# Changing an antibody Fv against a bacterial transporter

The target was a bacterial transporter, or possibly one domain of it: MEQQSKDPLHGKRLDAILEELVEYYNGFEKLGEQINIKCFTDNPSISSSLKFLRKTPWARTKVESLYLFVLRQKKRDKGN

The starting Fv, numbered sequentially along each chain: VH: QITLKESGPTLVKPTQTLTLTCTFSGFSLSTRGVGVSWIRQPPGKALEWLASIWSEDYIAYNPSLKSRLTVTKDTSKNQVVLTMTNMDPVDTATYYCARMVTLYFNYWGQGTLVTVSS VL: DIQMTQSPSSLSTSVGDRVTITCRASQDISIFLAWYQQKPGKAPKLLIYDIDALQSGVASRFSGSGSGTDFTFTISSLQPEDVATYFCQQSNEDVLTFGQGTKLEIK

Folding the sequences together gives this model.
Amino acid sequence: MEQQSKDPLHGKRLDAILEELVEYYNGFEKLGEQINIKCFTDNPSISSSLKFLRKTPWARTKVESLYLFVLRQKKRDKGN
Amino acid sequence: QITLKESGPTLVKPTQTLTLTCTFSGFSLSTRGVGVSWIRQPPGKALEWLASIWSEDYIAYNPSLKSRLTVTKDTSKNQVVLTMTNMDPVDTATYYCARMVTLYFNYWGQGTLVTVSS
Amino acid sequence: DIQMTQSPSSLSTSVGDRVTITCRASQDISIFLAWYQQKPGKAPKLLIYDIDALQSGVASRFSGSGSGTDFTFTISSLQPEDVATYFCQQSNEDVLTFGQGTKLEIK
């Protein structure tokens, strides 16, 4: 029986996740409405957000959860 | 295989300090994004989150209980320790430790009932 | 603190019936909601996280939906082994809260 990875984001870089979320929501303002944290609302950038998320595990987990949710939404929108 | 087990006293007197140890195996608190949390459940009542500690050394406490709680970890022993001061009969509950990866509790210990009475 | 209010408090229904339990958050929690099953004397078991993601090893008859402040947990066809109390849990911030629970029984 094959082992299944417990990390559904295996091999996925945090900066790539952030870039895709910012694109999906059309900017940090809309992303900040989903996850209301200072790195998305106060002078946001990919670089500053990465710094914060690497130090703040609950915030990083929310970003990763939102990304996986967006992937599920994209699958449904394509009609499977 | 991931397991967690709570240990410590099952009976404490009012005003005493409760110390519980969570010993776990099958995972490490050296792994990014992994946490261990303490949750309690008074008999017949809802679950109440107490505290979480992550591999990144971030700690969060239930604000209503923060002044009474301390959580620490020993990564080399695979242990997390909860200390709760000034115990009262209303603190009688089953105390669980649980593994947290996605801000949700996917593995739980069996729980230990702590009774606070004189 | 974000309060989670479940409805109904208890429910009695028949094997094969569709079961619906709701959870309302006191403020917008985006997608950050989970559902647990708890049987007497046992620790809770995670069923669904992030609204609609099914935890590994959980039967497909369990599902979740909702957004923002209103969330729904569904069992499509009730089985005898589903007798339990069900809880929602929010994780919108690093302060976590649970709903008061819904006790499910079979008639």

Every structure and binding outcome here was computed, and nothing was measured.

## Mutant 1

Due to I to L at position 31 of the light chain, the predicted interaction was undermined. Either side chain rested against target L66 and F69, although heavy R32 lost its packing on target R60. Since the two are isomers, shape probably mattered on this hydrophobic patch.

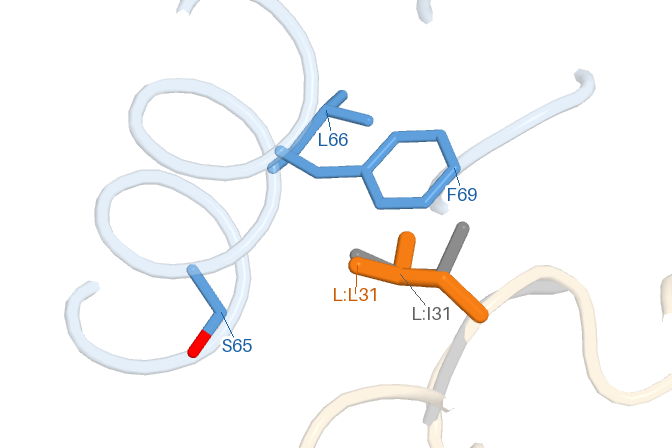
Light I to L at position 31 with target S65, L66 and F69, showing the old side chain in gray, the new in orange and the target in blue. The close-ups each come from a single predicted structure, whose polar contacts are dashed; the text goes by what most predictions agree on, which may be fewer bonds.

## Mutant 2

With heavy Y to M at position 58 and light A to W at position 53, the binder was predicted to grip about the same. Methionine kept target P57 and added T56, but gave up the tyrosine's packing and hydrogen bond with W58. Tryptophan lay against target R72, which alanine had only grazed. Light N92 also lost its side-chain hydrogen bond to target K62, and light D94 left target W58. Gains may have offset losses, and neither change was kept.

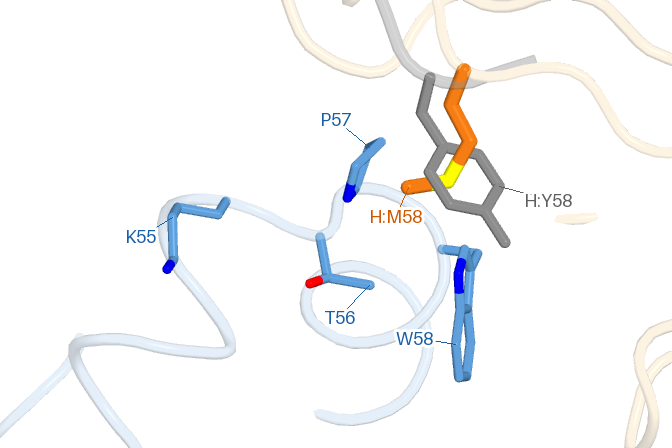
Heavy Y to M at position 58 with target K55, T56, P57 and W58.

## Mutant 3

For heavy R to E at position 32, predicted affinity came back flat. Arginine had leaned on target R60 despite their shared positive charge, while glutamate made no lasting contact. Relief from repulsion perhaps balanced the lost packing, and the parent sequence stayed.

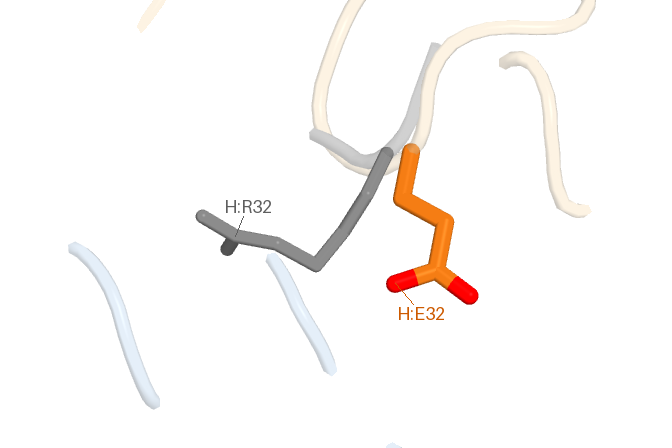
Heavy R to E at position 32, with the old binder laid onto the new pose.

## Mutant 4

For predicted binding, heavy E to N at position 56 was detrimental. Asparagine preserved the packing on target P57 and added a hydrogen bond to the backbone of K55, but heavy R32 came away from target R60. An extra hydrogen bond need not pay off, since polar groups must shed water to form it.

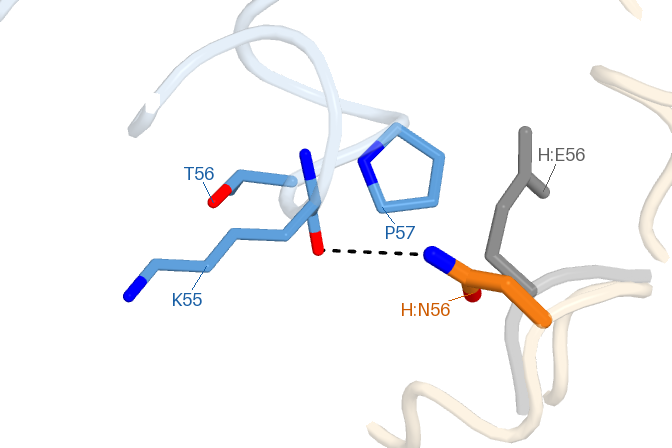
Heavy E to N at position 56 with target K55, T56 and P57.

## Mutant 5

Due to light D to I at position 94, the modelled interaction was reinforced. In CDR-L3, aspartate had sat against target W58, yet isoleucine had no consistent partner, and heavy L103 lost touch with target T61. The contacts did not explain the gain, though removing a charge beside an aromatic ring may have helped. This mutant became the parent sequence.

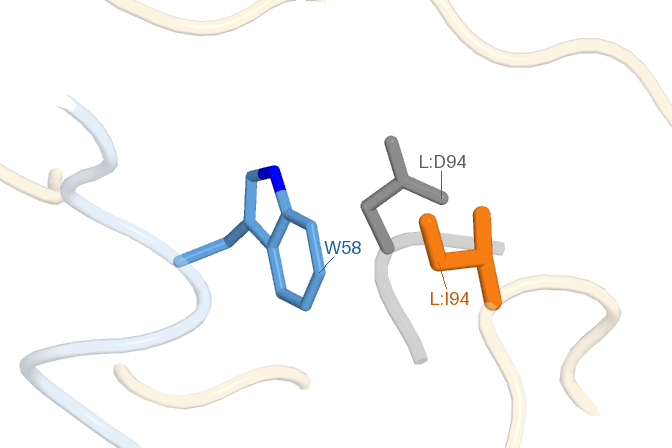
Light D to I at position 94 with target W58.

## Mutant 6

With light D to R at position 52, the expected grip was about the same. Aspartate had formed salt bridges with target R72 and R76. Arginine instead packed against F69 and the like-charged R76, and hydrogen-bonded to Q73. Meanwhile, light D50 traded its hydrogen bonds to target S65 and R72 for a salt bridge with R72. That rearrangement apparently absorbed the charge reversal, which was not kept.

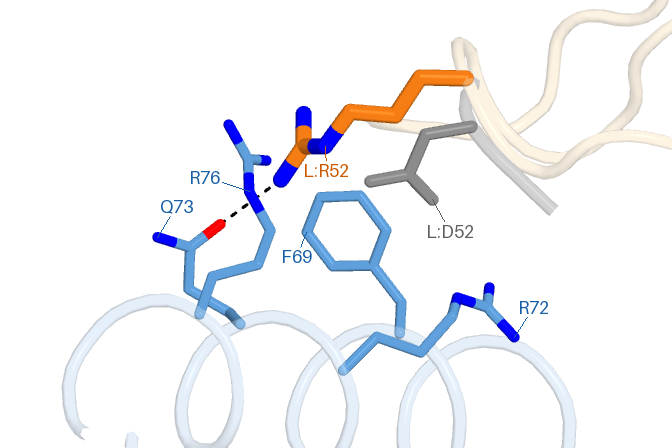
Light D to R at position 52 with target F69, R72, Q73 and R76.

## Mutant 7

After heavy V to I at position 34 and light I to V at position 31, computed affinity went down. The heavy position made no regular contact either way, while the light valine still met target L66 and F69. A shorter side chain may have filled that patch less well, but the two changes were not separated.

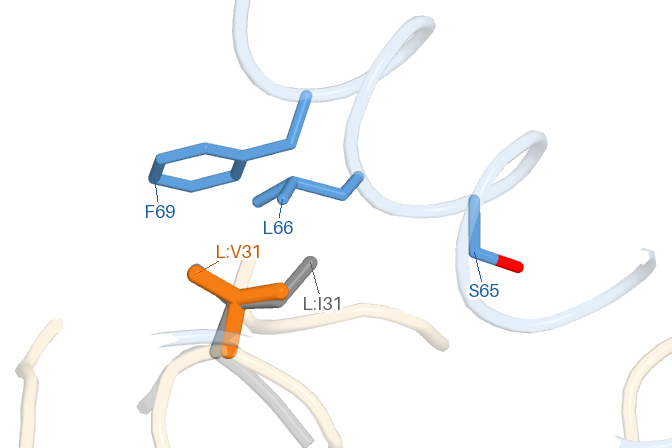
Light I to V at position 31 with target S65, L66 and F69.

## Mutant 8

For binding to the target, heavy T to H at position 102 was predicted to be beneficial. In CDR-H3, threonine had simply rested on target T61. Histidine hydrogen-bonded to the T61 backbone and to S65, and packed against E64. Its ring can both donate and accept hydrogen bonds, which plausibly suited this polar stretch of helix. The change joined the parent sequence.

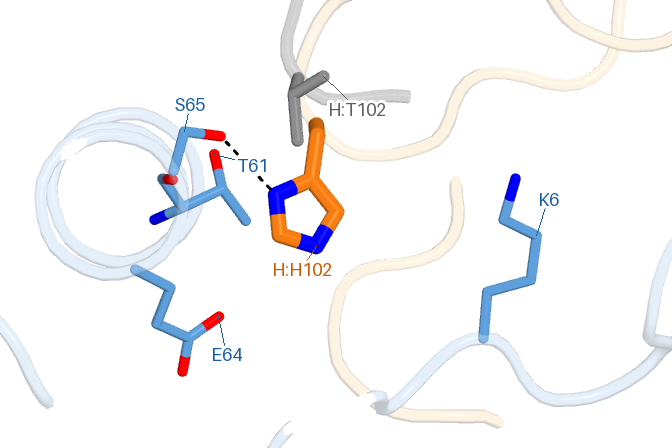
Heavy T to H at position 102 with target K6, T61, E64 and S65.

## Mutant 9

Under heavy G to D at position 26 and heavy Y to R at position 107, the predicted interaction was undisturbed. Position 26 never engaged the target steadily. Arginine lost the tyrosine's hydrogen bond to the backbone of target E2, while heavy H102 picked up target M1. That bond near the target's terminus seemed dispensable, and the parent sequence stood.

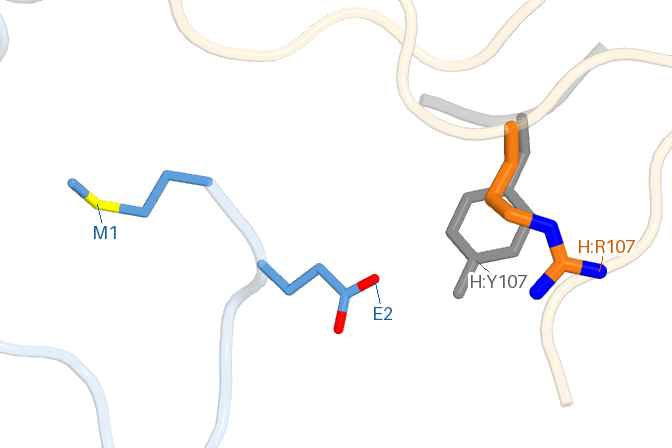
Heavy Y to R at position 107 with target M1 and E2.

## Mutant 10

With heavy H to V at position 102 and light S to N at position 30, the binder was predicted to grip far worse. Valine only brushed target T61 and S65, losing the histidine's hydrogen bonds and its packing on E64. Asparagine, like serine, packed and hydrogen-bonded with target Q34. The visible loss was at the heavy position, but either change could have contributed.

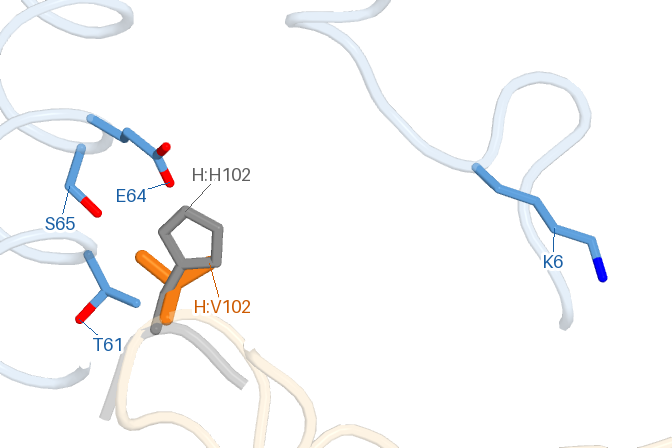
Heavy H to V at position 102 with target K6, T61, E64 and S65.

## Mutant 11

For light S to Q at position 30, predicted affinity fell steeply. Glutamine still lay against target Q34, but a hydrogen bond to the backbone of E33 replaced the serine's bond to Q34. The longer side chain probably overshot a partner that serine reached comfortably.

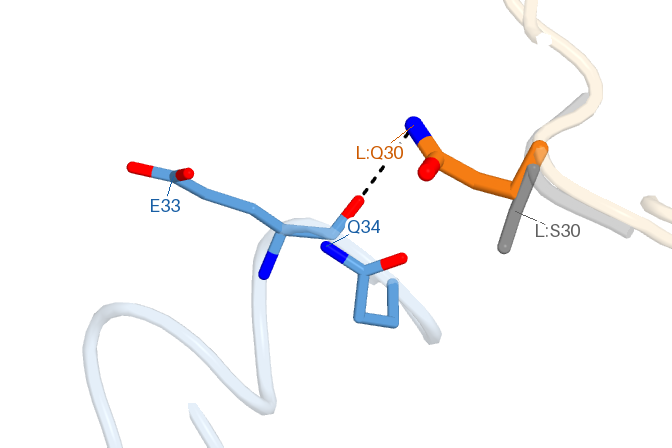
Light S to Q at position 30 with target E33 and Q34.

## Mutant 12

For modelled binding, light F to L at position 32 together with light Q to D at position 55 was strongly detrimental. Phenylalanine had contacted target I35 and K62, and leucine held only K62. Position 55 went from no stable contact to skimming target M1. Light S30 also let go of target Q34, and heavy H102 lost its bond to the backbone of target T61, although heavy L103 gained packing there. The ring may have braced its neighbours, but its effect was not isolated.

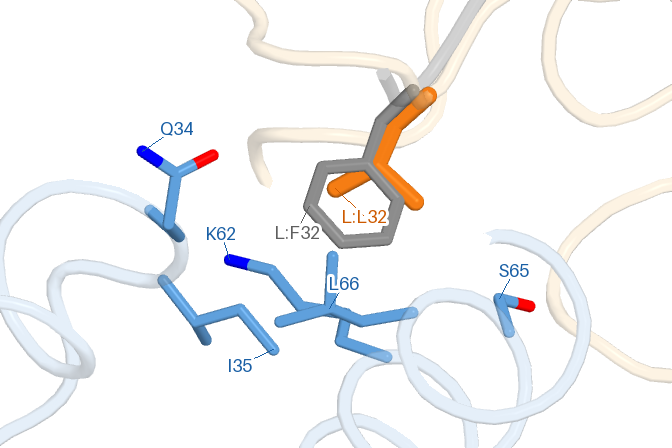
Light F to L at position 32 with target Q34, I35, K62, S65 and L66.

## Mutant 13

Due to light S to T at position 30 and light S to K at position 56, the computed interaction was undermined. Threonine stayed against target Q34 but hydrogen-bonded to its backbone instead of its side chain. Lysine lost a faint contact with target M1. Threonine's extra methyl may have disturbed a close fit, though lysine could have shared the blame.

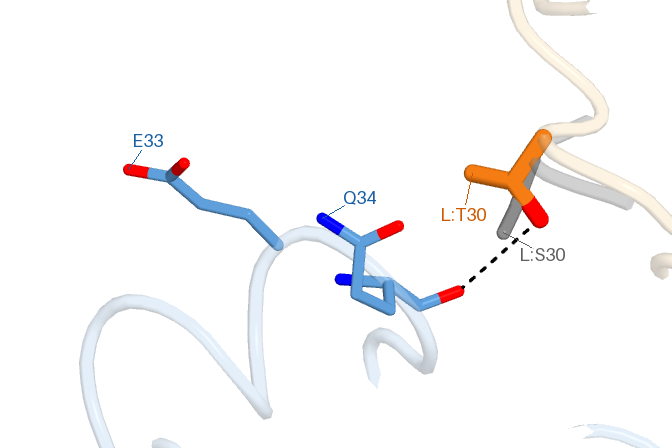
Light S to T at position 30 with target E33 and Q34.

## Mutant 14

With light D to Q at position 50, the predicted grip was worse. Glutamine retained the hydrogen bonds to target S65 and R72, added more to each, and reached F69. New packing also appeared elsewhere, on target T61, L68 and R72. However, heavy H102 lost its hydrogen bonds to target T61 and S65, and heavy L103 left target W58. The cost to CDR-H3 seemingly outweighed the gains.

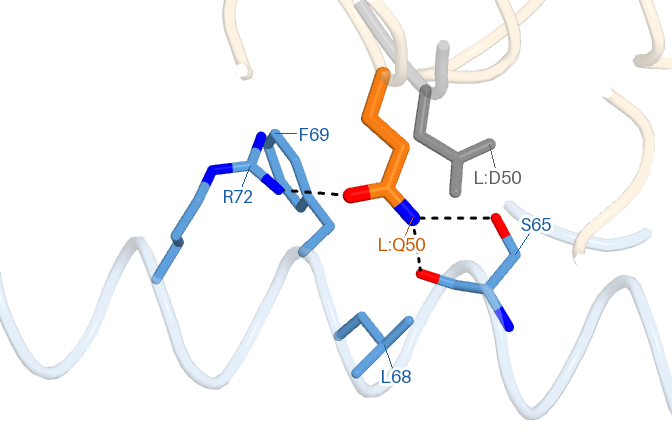
Light D to Q at position 50 with target S65, L68, F69 and R72.

## Mutant 15

After light S to Y at position 91 and light E to S at position 93, predicted affinity went up. Position 91 only grazed target K62 before and after, and position 93 lost a similarly faint touch. These contacts offered no explanation, and neither change could be credited alone. Both entered the parent sequence.

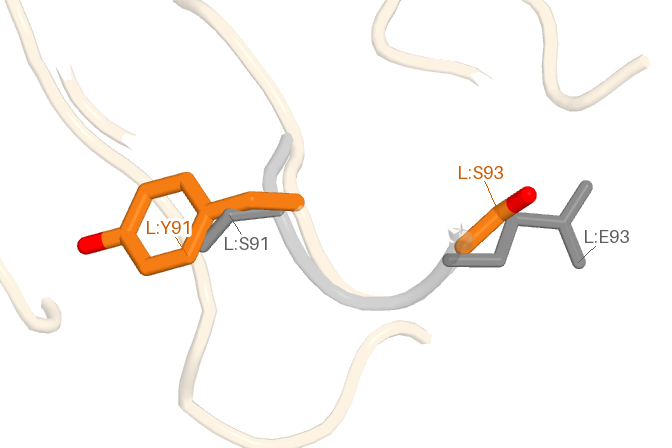
Light S to Y at position 91 and E to S at position 93, with no target residue near enough to draw.

## Mutant 16

For expected binding, heavy W to P at position 54 was detrimental. Tryptophan had covered target P57 and W58, whereas proline held neither, and the pose shifted. Heavy E56 and Y58 came off target P57, and Y58 lost its hydrogen bond to target W58. Fresh contacts, heavy R32 with target P57 and light D52 with target F69, apparently could not make up for the loosened CDR-H2.

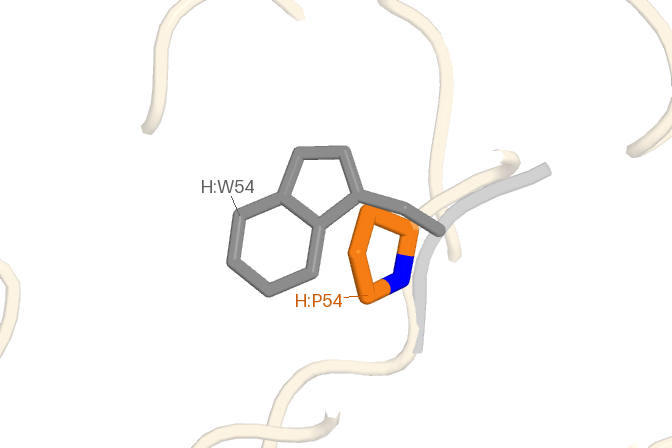
Heavy W to P at position 54, with the old binder laid onto the new pose.

## Mutant 17

Due to light F to H at position 32, the predicted interaction was severely undermined. Phenylalanine had nestled against target I35 and K62, but the mutant could not be placed reliably, so its contacts were unknown. A smaller, polar ring presumably suited this largely hydrocarbon surface poorly.

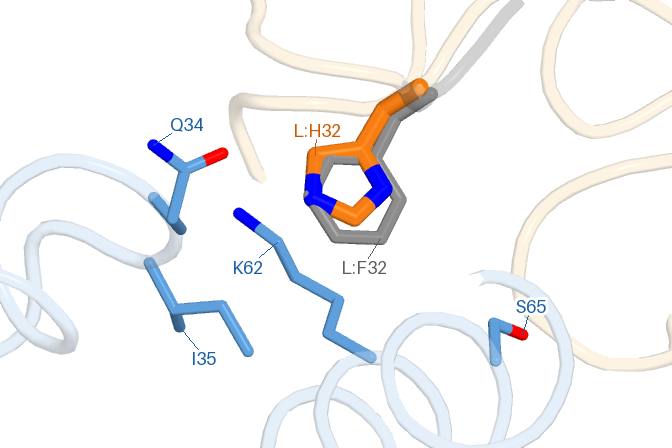
Light F to H at position 32 with target Q34, I35, K62 and S65.

## Mutant 18

With heavy W to L at position 54, the binder was modelled to grip worse. Where tryptophan had spanned target P57 and W58, leucine scarcely reached P57. Heavy Y58 lost its packing on target P57 and its hydrogen bond to W58, and heavy L103 slipped off W58 too. Taken with proline, this suggested a need for a broad aromatic ring.

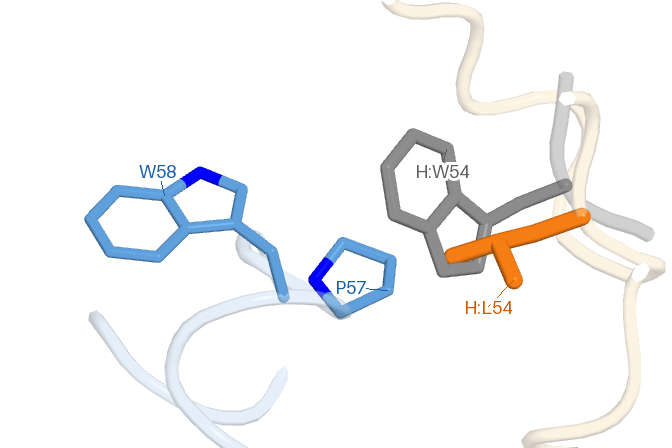
Heavy W to L at position 54 with target P57 and W58.

## What the predictions favored

The best design overall was mutant 15: VH: QITLKESGPTLVKPTQTLTLTCTFSGFSLSTRGVGVSWIRQPPGKALEWLASIWSEDYIAYNPSLKSRLTVTKDTSKNQVVLTMTNMDPVDTATYYCARMVHLYFNYWGQGTLVTVSS VL: DIQMTQSPSSLSTSVGDRVTITCRASQDISIFLAWYQQKPGKAPKLLIYDIDALQSGVASRFSGSGSGTDFTFTISSLQPEDVATYFCQQYNSIVLTFGQGTKLEIK

It carried heavy H102 with light Y91, S93 and I94, and was predicted to bind far better than the starting Fv. Its interface was modelled with confidence, and there light I94 did rest against target W58.

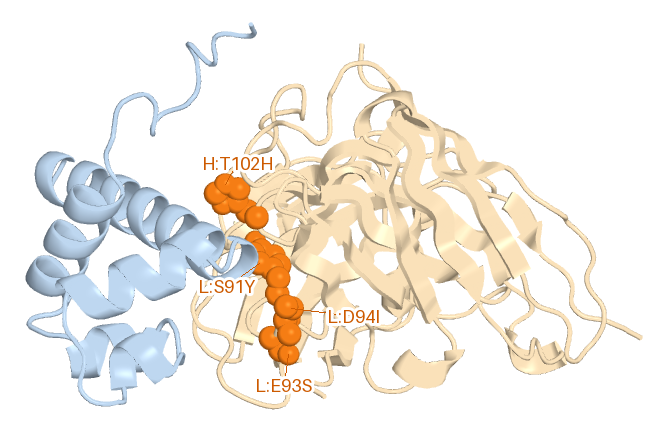
The final complex, with the target pale blue, the binder pale orange and the changed side chains as orange spheres.

So what did this target want? The predictions favored aromatic rings in two places: heavy W54 on target P57 and W58, and light F32 on target I35 and K62. They favored histidine at heavy 102, hydrogen-bonding to target T61 and S65, a small serine at light 30 for target Q34, and isoleucine at light 31 for target L66 and F69. Heavy E56 and light D50 fared better than the amides tried there. In CDR-L3, isoleucine beat aspartate at 94, and Y91 with S93 helped as a pair.

Charge reversals at heavy 32 and light 52 were tolerated. What the predictions argued against was shrinking the two key rings, enlarging light 30, reshaping light 31, or adding contacts at the expense of the hydrogen bonds made by heavy H102.